Side-chain replacements in a minibinder against an archaeal PIN domain-containing protein

The starting design was a 71-residue minibinder modelled against a largely helical surface of a PIN domain-containing protein from unclassified Candidatus Bathyarchaeota. All structures and outcomes described here were computed, not measured.

Target sequence, possibly a single domain of the protein: MFWRKTDLVVSKEKGLKVVLDANFFFVPAQFNVDIFEELANLLNQRFEPVLLSSTQDELEGLAQSTPKVRKQALLALRFAKKCSFVSVDKDVMETYDDVIVRVASELRVPVATNDRELRKRLRKNGVPVIFLRQKRRLAMEGAV

Starting binder sequence: QELTEMQLARRMLERAVERFQETADLEGYAARVELAAELIDSPEERAQFERTAQTDGEMSLEEIERRRAAQ

Co-folded model of the target and the binder:
Amino acid sequence: MFWRKTDLVVSKEKGLKVVLDANFFFVPAQFNVDIFEELANLLNQRFEPVLLSSTQDELEGLAQSTPKVRKQALLALRFAKKCSFVSVDKDVMETYDDVIVRVASELRVPVATNDRELRKRLRKNGVPVIFLRQKRRLAMEGAV
Amino acid sequence: QELTEMQLARRMLERAVERFQETADLEGYAARVELAAELIDSPEERAQFERTAQTDGEMSLEEIERRRAAQ
């Protein structure tokens, strides 16, 4: 299924859309950082955190690991309550990172991630990247 | 607006049903239902969710069997 604007209304009323990678949801528990407050501080404008359906699938898969990882994934999923949900298709040949690069490029929106390889791919596609610096504050590479 | 725990769990269930119908992986379905149920703090709401998930699982199994019979 291709993504349709009329079926997946991405409202401009809520401000800048920011797609969150799965690993970004672990930051609050790992570093005692309120990522939504820090995003607000960094962006200094209205923004809408976005969770892709493929990324939710990824978090659920991580929850099937060891008991420690399951606990972390459950906490991460609770933070997903604060995100707008966007259902996207994922080709069997695509990785979760492939989907993020494709969708963020199509939407022309920034991605929040701590994955260095994903960051490089996003930047090559002109997608701004938000990441955790010094275990406490967010920084952005690129411009929105 | 922030989703309630029940709303998030129901979204997870919808995804689990889709994957179950695509993969026929009952064990995976059960595991995802258990995960979603753990997000629900209220025992009464959790029990209601689990009943819904049981019904959805049964309907999904019927759909999987229907597709196999059509092949």

The binder's second helix laid Leu35 and Leu39 against target Leu74 and Leu77, flanked by salt bridges from binder Arg32, Glu38 and Asp41 to target Glu60, Arg70 and Arg78, respectively. Its first helix reached target residues including Gln56, Asp57 and Phe85, while its N-terminal loop lay beside target Lys81 and Lys82. Each variant was compared with the parent sequence, meaning the best design at that point.

1. Replacing binder Glu2 with Pro was predicted to destabilize the complex severely. In the N-terminal loop, the glutamate had rested against target Lys81 and Lys82 and formed a salt bridge with Lys81. The variant could not be placed reliably, suggesting that, in this background, nothing compensated for the lost charge or the more constrained backbone.

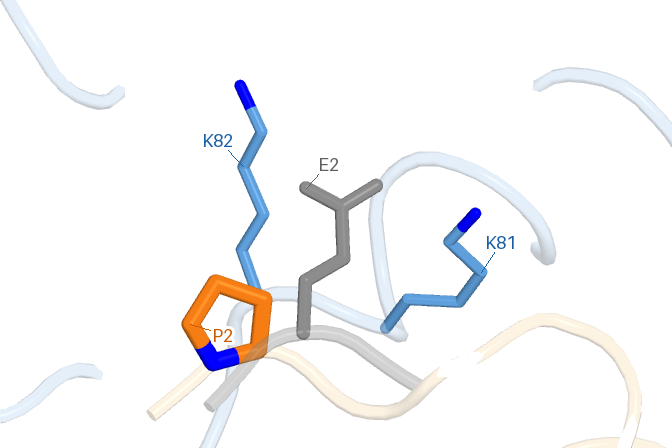
Binder Glu2 to Pro beside target Lys81 and Lys82, with the old side chain in gray, the new one in orange and target residues in blue. The close-ups each come from a single predicted structure, whose polar contacts are dashed; the discussion ignores those that don't recur across predictions.

2. The Ala31 to Ser variant, altered in the binder's second helix, scored far below the parent sequence. Alanine had only grazed target Gln64, yet with serine the binding mode became uncertain. So marginal a contact did not explain the size of the loss.

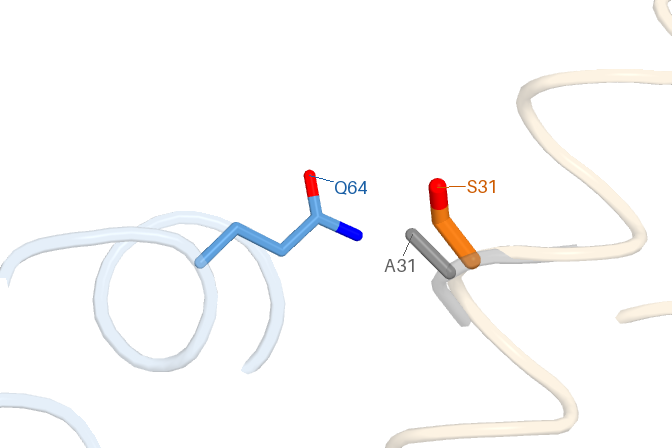
Binder Ala31 to Ser, shown with target Gln64.

3. Changing binder Leu39 to Glu was computed to be highly unfavorable. This second-helix leucine had covered target Leu74, Leu77 and Arg78, with its backbone hydrogen-bonded to Arg78. No dependable arrangement emerged for the variant, probably because burying a carboxylate beside leucines cost more than the nearby arginine could repay.

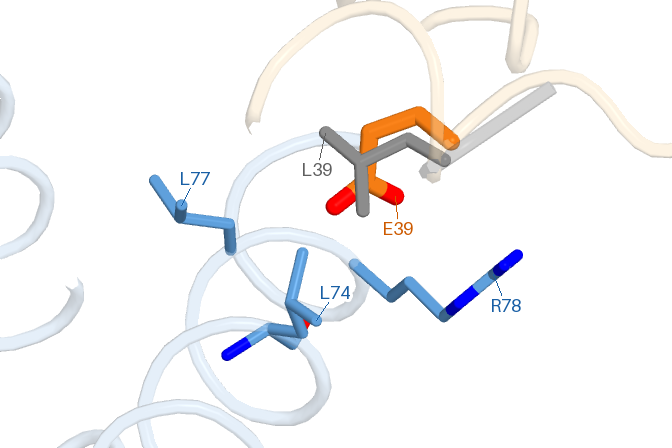
Binder Leu39 to Glu, overlaid on the parent pose, with target Leu74, Leu77 and Arg78.

4. With binder Leu35 to Glu, the modelled interface deteriorated sharply. One helical turn from position 39, the leucine had nestled among target Glu60, Ala63, Leu74 and Leu77. The variant had no well-defined placement; a negative charge presumably suited neither the nonpolar surface nor the acidic target Glu60.

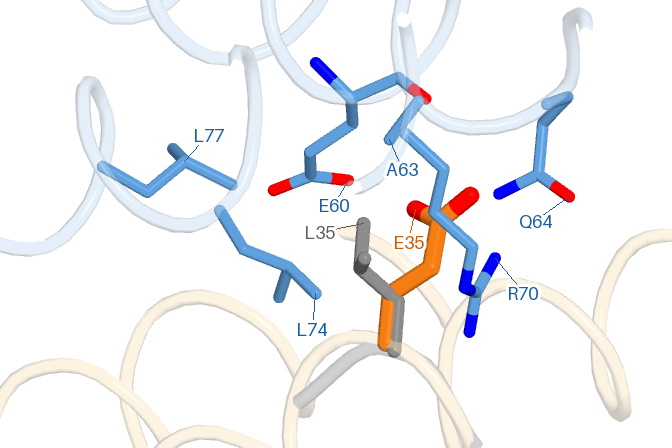
Binder Leu35 to Glu, overlaid on the parent pose, with target residues including Glu60, Ala63, Leu74 and Leu77.

5. Leu3 to Ile, in the binder's N-terminal loop, was predicted to be deleterious. Leucine had touched target Lys81 and shared a main-chain hydrogen bond with it, whereas the variant could not be positioned with confidence. Isoleucine is similarly hydrophobic but branches closer to the backbone, so shape may have mattered here.

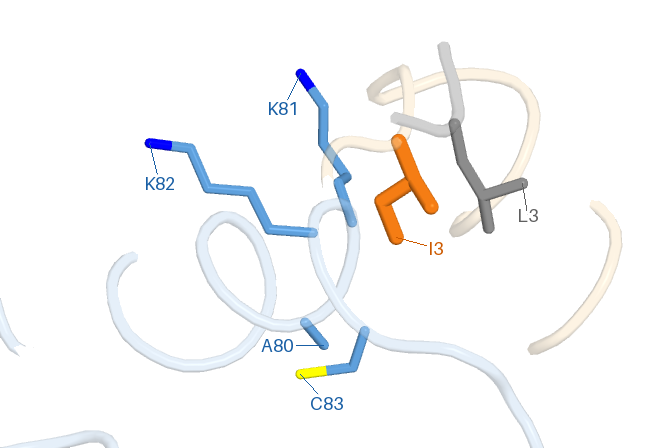
Binder Leu3 to Ile, superimposed on the parent pose, with target Ala80, Lys81, Lys82 and Cys83.

6. The binder Leu39 to Ala variant scored far below the parent sequence. Leucine had reached target Leu74, Leu77 and Arg78, and shortening it left the binding geometry unresolved. Because alanine is uncharged and favors helices, the loss of nonpolar bulk was the likeliest cause.

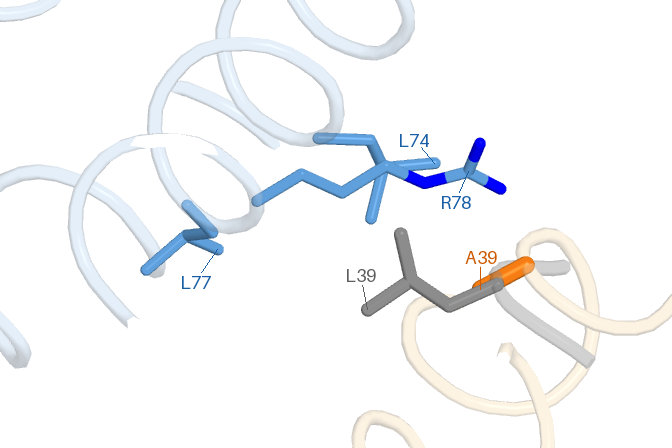
Binder Leu39 to Ala beside target Leu74, Leu77 and Arg78.

7. Replacement of binder Glu2 with Tyr was computed to be strongly unfavorable. Tyrosine could not reproduce the salt bridge to target Lys81, and no trustworthy model of the complex resulted. An aromatic ring can lie along lysine side chains, but target Lys81 and Lys82 apparently offered no adequate compensation of that kind.

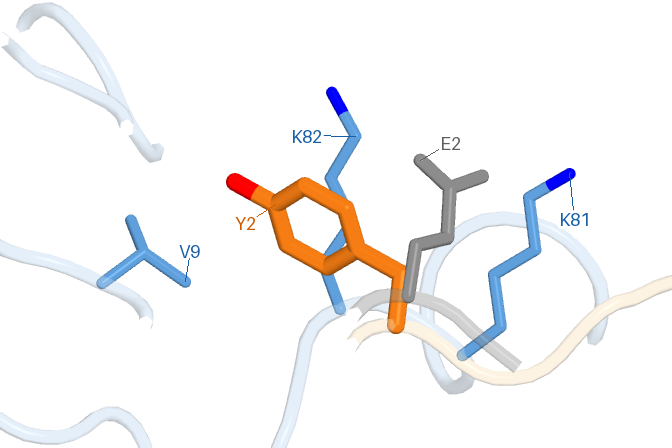
Binder Glu2 to Tyr with target Val9, Lys81 and Lys82.

8. Leu8 to Phe, in the binder's first helix, was predicted to stabilize the complex. Leucine had contacted only target Lys81, while phenylalanine also reached Gln56, Leu77 and Ala80. The larger ring plausibly filled unused space, outweighing the loss of the packing and main-chain hydrogen bond between binder Leu3 and target Lys81. This variant became the parent sequence.

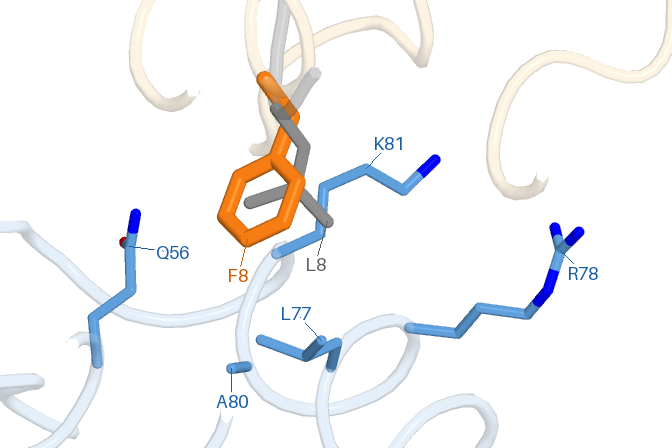
Binder Leu8 to Phe among target Gln56, Leu77, Arg78, Ala80 and Lys81.

9. Binder Ala31 to Ser, now in the Phe8 background, scored below the parent sequence. Serine formed a hydrogen bond with target Gln64, which alanine had merely brushed. Such a bond competes with water and may have been worth too little to offset serine's weaker preference for a helix.

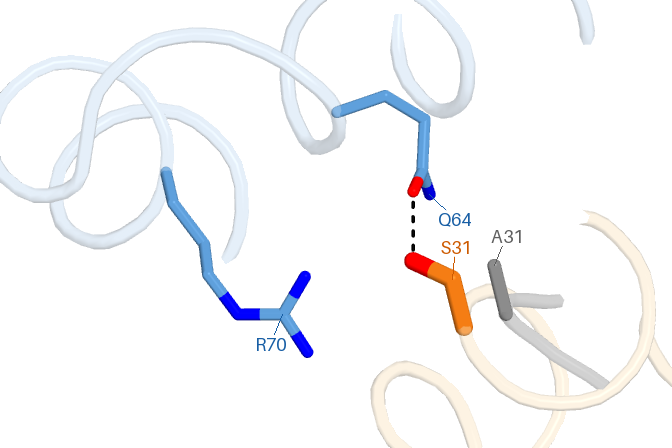
Binder Ala31 to Ser near target Gln64 and Arg70.

10. Binder Glu2 to Pro, now in the Phe8 background, scored far above the parent sequence. Proline gave up the salt bridge to target Lys81 and lay against target Lys82, Cys83 and Ser84. Binder Gln1 gained a main-chain hydrogen bond with Phe85 in a target strand, and binder Leu3 settled against the same residue. Binder Glu5 switched its salt bridge from target Arg78 to Lys81, while binder Arg19 and Leu35 lost their respective contacts with target Asp57 and Glu60. The contrast with variant 1 suggested that Phe8, having released the loop's backbone from target Lys81, allowed proline to hold it along the strand. Pro2 and Phe8 were both carried forward.

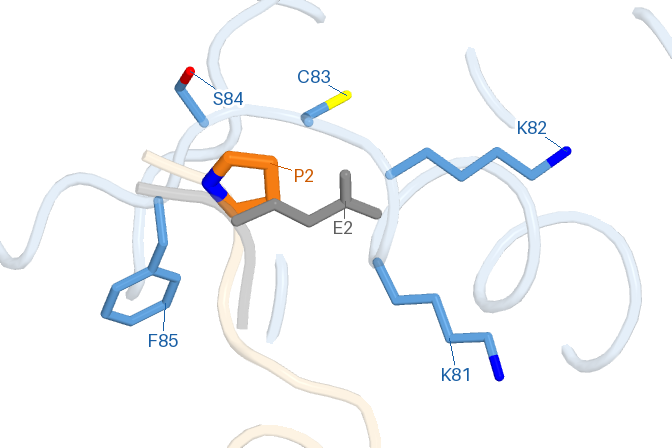
Binder Glu2 to Pro, with the old binder overlaid on the new pose, beside target Lys81 through Phe85.

11. Changing binder Leu39 to Gly was predicted to be severely deleterious. In the new parent sequence, leucine still covered target Leu74, Leu77 and Arg78, and its backbone hydrogen-bonded to target Lys81. The variant's placement was uncertain, consistent with the removal of nonpolar bulk and perhaps a loosened helix.

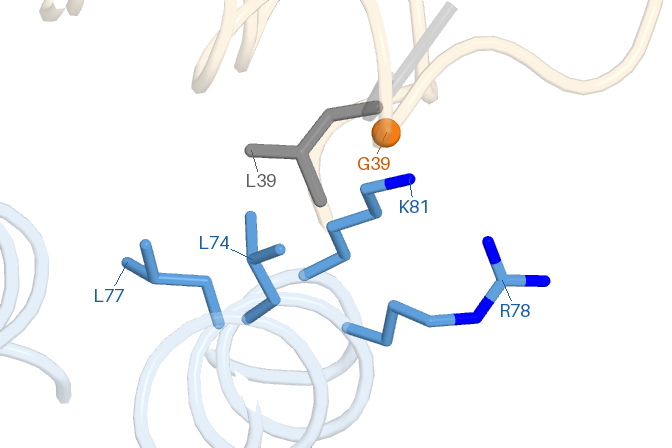
Binder Leu39 to Gly with target Leu74, Leu77, Arg78 and Lys81.

12. Arg32 to Asn, in the binder's second helix, was predicted to destabilize the complex greatly. Arginine had leaned on target Gln64, and asparagine hydrogen-bonded to it instead. Binder Leu35 lost contact with target Ala63, binder Arg19 reached target Gln64, and binder Arg11 exchanged packing against target Ser53 for a bond to its backbone. Lost packing may have contributed, although these modest changes did not clearly account for the result.

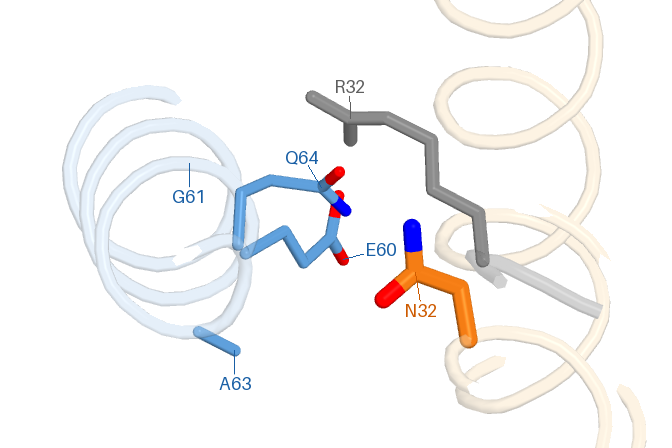
Binder Arg32 to Asn near target Glu60, Gly61, Ala63 and Gln64.

13. When binder Leu39 was changed to Phe, the modelled interface deteriorated markedly. The ring still met target Leu74, Leu77 and Arg78, but the backbone bond to target Lys81 disappeared and the binder shifted. Binder Gln1 lost its bond to target Phe85, and binder Pro2 left target Lys82 and Cys83. New interactions, including a salt bridge from binder Arg32 to target Glu60, did not compensate. The ring was probably too bulky for this site.

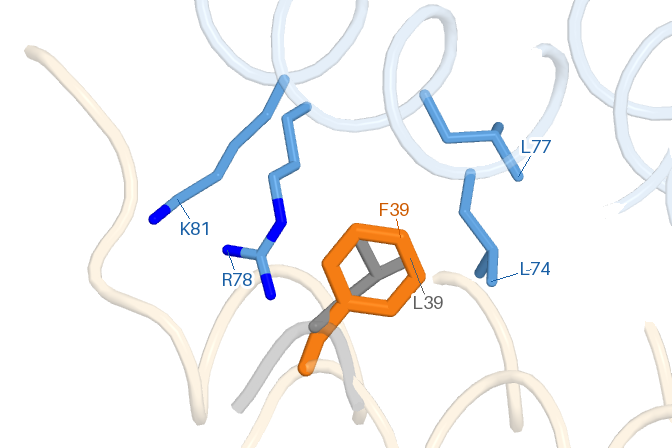
Binder Leu39 to Phe beside target Leu74, Leu77, Arg78 and Lys81.

14. Binder Phe8 to Asn was computed to be highly unfavorable. In the parent sequence, the ring occupied a site formed by target Leu51, Gln56, Leu77, Ala80 and Lys81. A small polar amide presumably could not fill this largely nonpolar space, and no reliable binding mode was found.

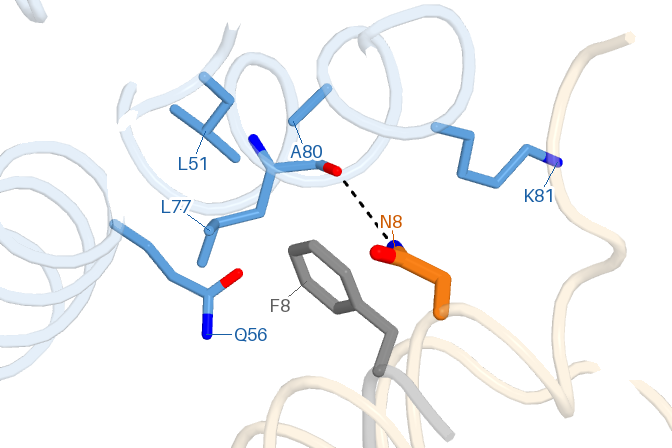
Binder Phe8 to Asn among target Leu51, Gln56, Leu77, Ala80 and Lys81.

15. The binder Leu3 to Arg variant scored far below the parent sequence. Leucine had rested on target Phe85, whereas arginine found no consistent partner. The contacts of binder Gln1 with target Phe85 and of binder Pro2 with target Lys82 and Cys83 also vanished, although binder Glu38 gained a salt bridge to target Arg70. Leucine thus appeared to help secure the whole loop.

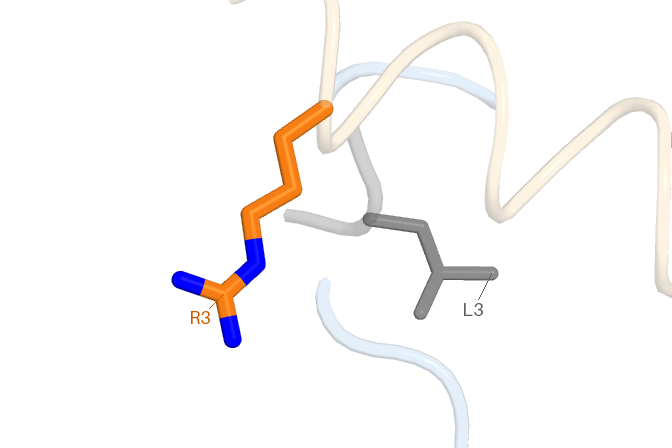
Binder Leu3 to Arg, with the old binder overlaid on the new pose and no target residue near enough to be drawn.

16. Glu5 to Trp, in the binder's first helix, was predicted to be strongly deleterious. Tryptophan lay against target Arg78 and Lys81 but forfeited the salt bridge to Lys81. Binder Arg32 and Leu35 gained contacts with target Glu60, while binder Gln1 and Pro2 again lost their hold on target Phe85, Lys82 and Cys83. Either the missing charge pair or the added bulk may have displaced the loop.

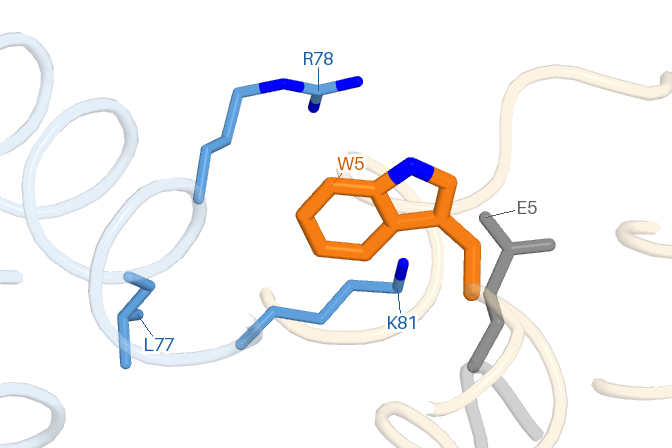
Binder Glu5 to Trp with target Leu77, Arg78 and Lys81.

17. With binder Ala31 to Glu, the modelled interface deteriorated greatly. The alanine backbone had hydrogen-bonded to target Arg70, but glutamate only skimmed target Gln64 and Arg70 and formed no salt bridge. A new pairing of binder Arg15 with target Glu60 did not offset the change. The longer, charged side chain may have hindered the target arginine's approach to the backbone.

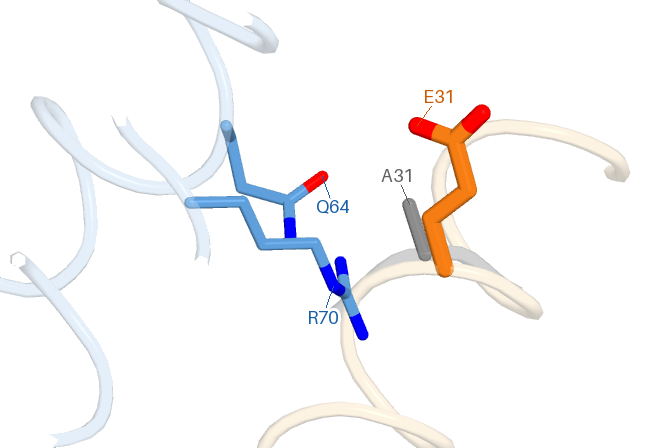
Binder Ala31 to Glu near target Gln64 and Arg70.

18. Replacing binder Phe8 with Tyr was predicted to destabilize the complex severely. Tyrosine hydrogen-bonded to target Gln56 and the backbone of target Leu77, but lacked phenylalanine's contacts with target Leu51 and Ala80. Despite gains elsewhere, the binder's loop lost its Gln1 bond to target Phe85 and its Pro2 contacts with target Lys82 and Cys83. Satisfying the hydroxyl probably drew the ring away from its nonpolar seat.

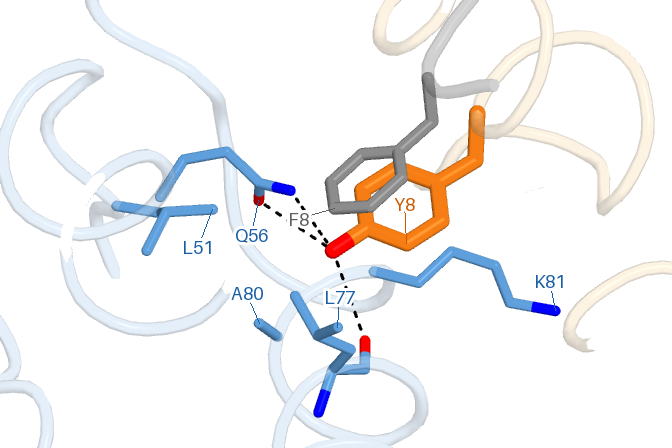
Binder Phe8 to Tyr among target Leu51, Gln56, Leu77, Ala80 and Lys81.

19. Binder Arg32 to Asp was computed to be very unfavorable. Arginine had lain against target Gln64, and the variant could not be placed with any certainty. Repulsion from target Glu60 was plausible, but neutral asparagine had also scored poorly, so shorter reach or weaker helix formation may have affected both.

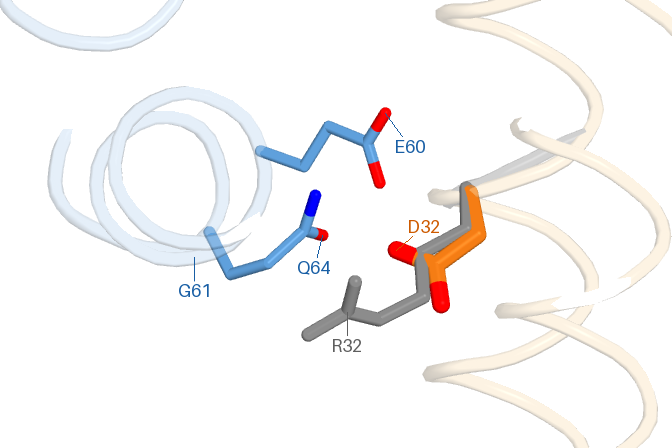
Binder Arg32 to Asp, overlaid on the parent pose, with target Glu60, Gly61 and Gln64.

The best design overall was variant 10, which combined Leu8 to Phe with Glu2 to Pro. It scored far above the starting design, and its interface was predicted with confidence.

Final binder sequence: QPLTEMQFARRMLERAVERFQETADLEGYAARVELAAELIDSPEERAQFERTAQTDGEMSLEEIERRRAAQ

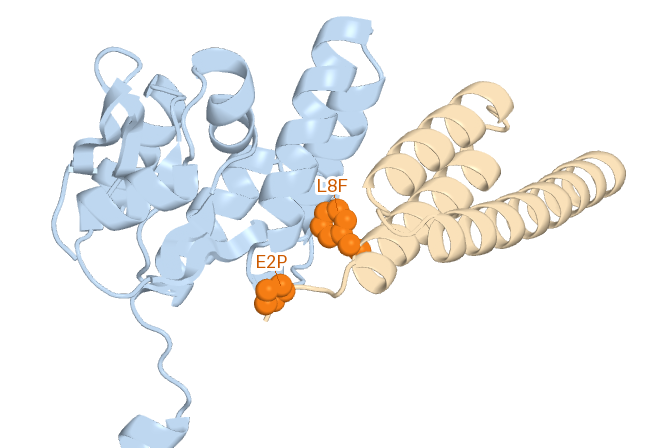
The final complex, with the target in pale blue, the binder in pale orange and the replaced side chains, Pro2 and Phe8, as orange spheres.

The predictions favored a closely fitted nonpolar core. Binder Phe8 filled the site between target Leu51, Gln56, Leu77, Ala80 and Lys81, while binder Leu35 and Leu39 covered target Leu74 and Leu77. They also favored an N-terminal loop running along target Lys82 to Phe85, held by the Gln1 backbone, Pro2 and Leu3, with proline beneficial only once Phe8 was present. At the rim, the preferred binder residues were an acidic Glu5 facing target Lys81, a small Ala31 and a long Arg32. Salt bridges from binder Arg11 and Arg15 to target Asp57, binder Glu34 to target Arg70 and binder Asp41 to target Arg78 also bordered the core, although these positions were not varied.

The predictions disfavored negative charge at binder positions 35 and 39, smaller or aromatic side chains at 39, polar groups at 8 and 31, short polar residues at 32, tryptophan at 5, and isoleucine or arginine at 3. Against this target, they favored preserving nonpolar fit and the loop's position over adding side-chain hydrogen bonds.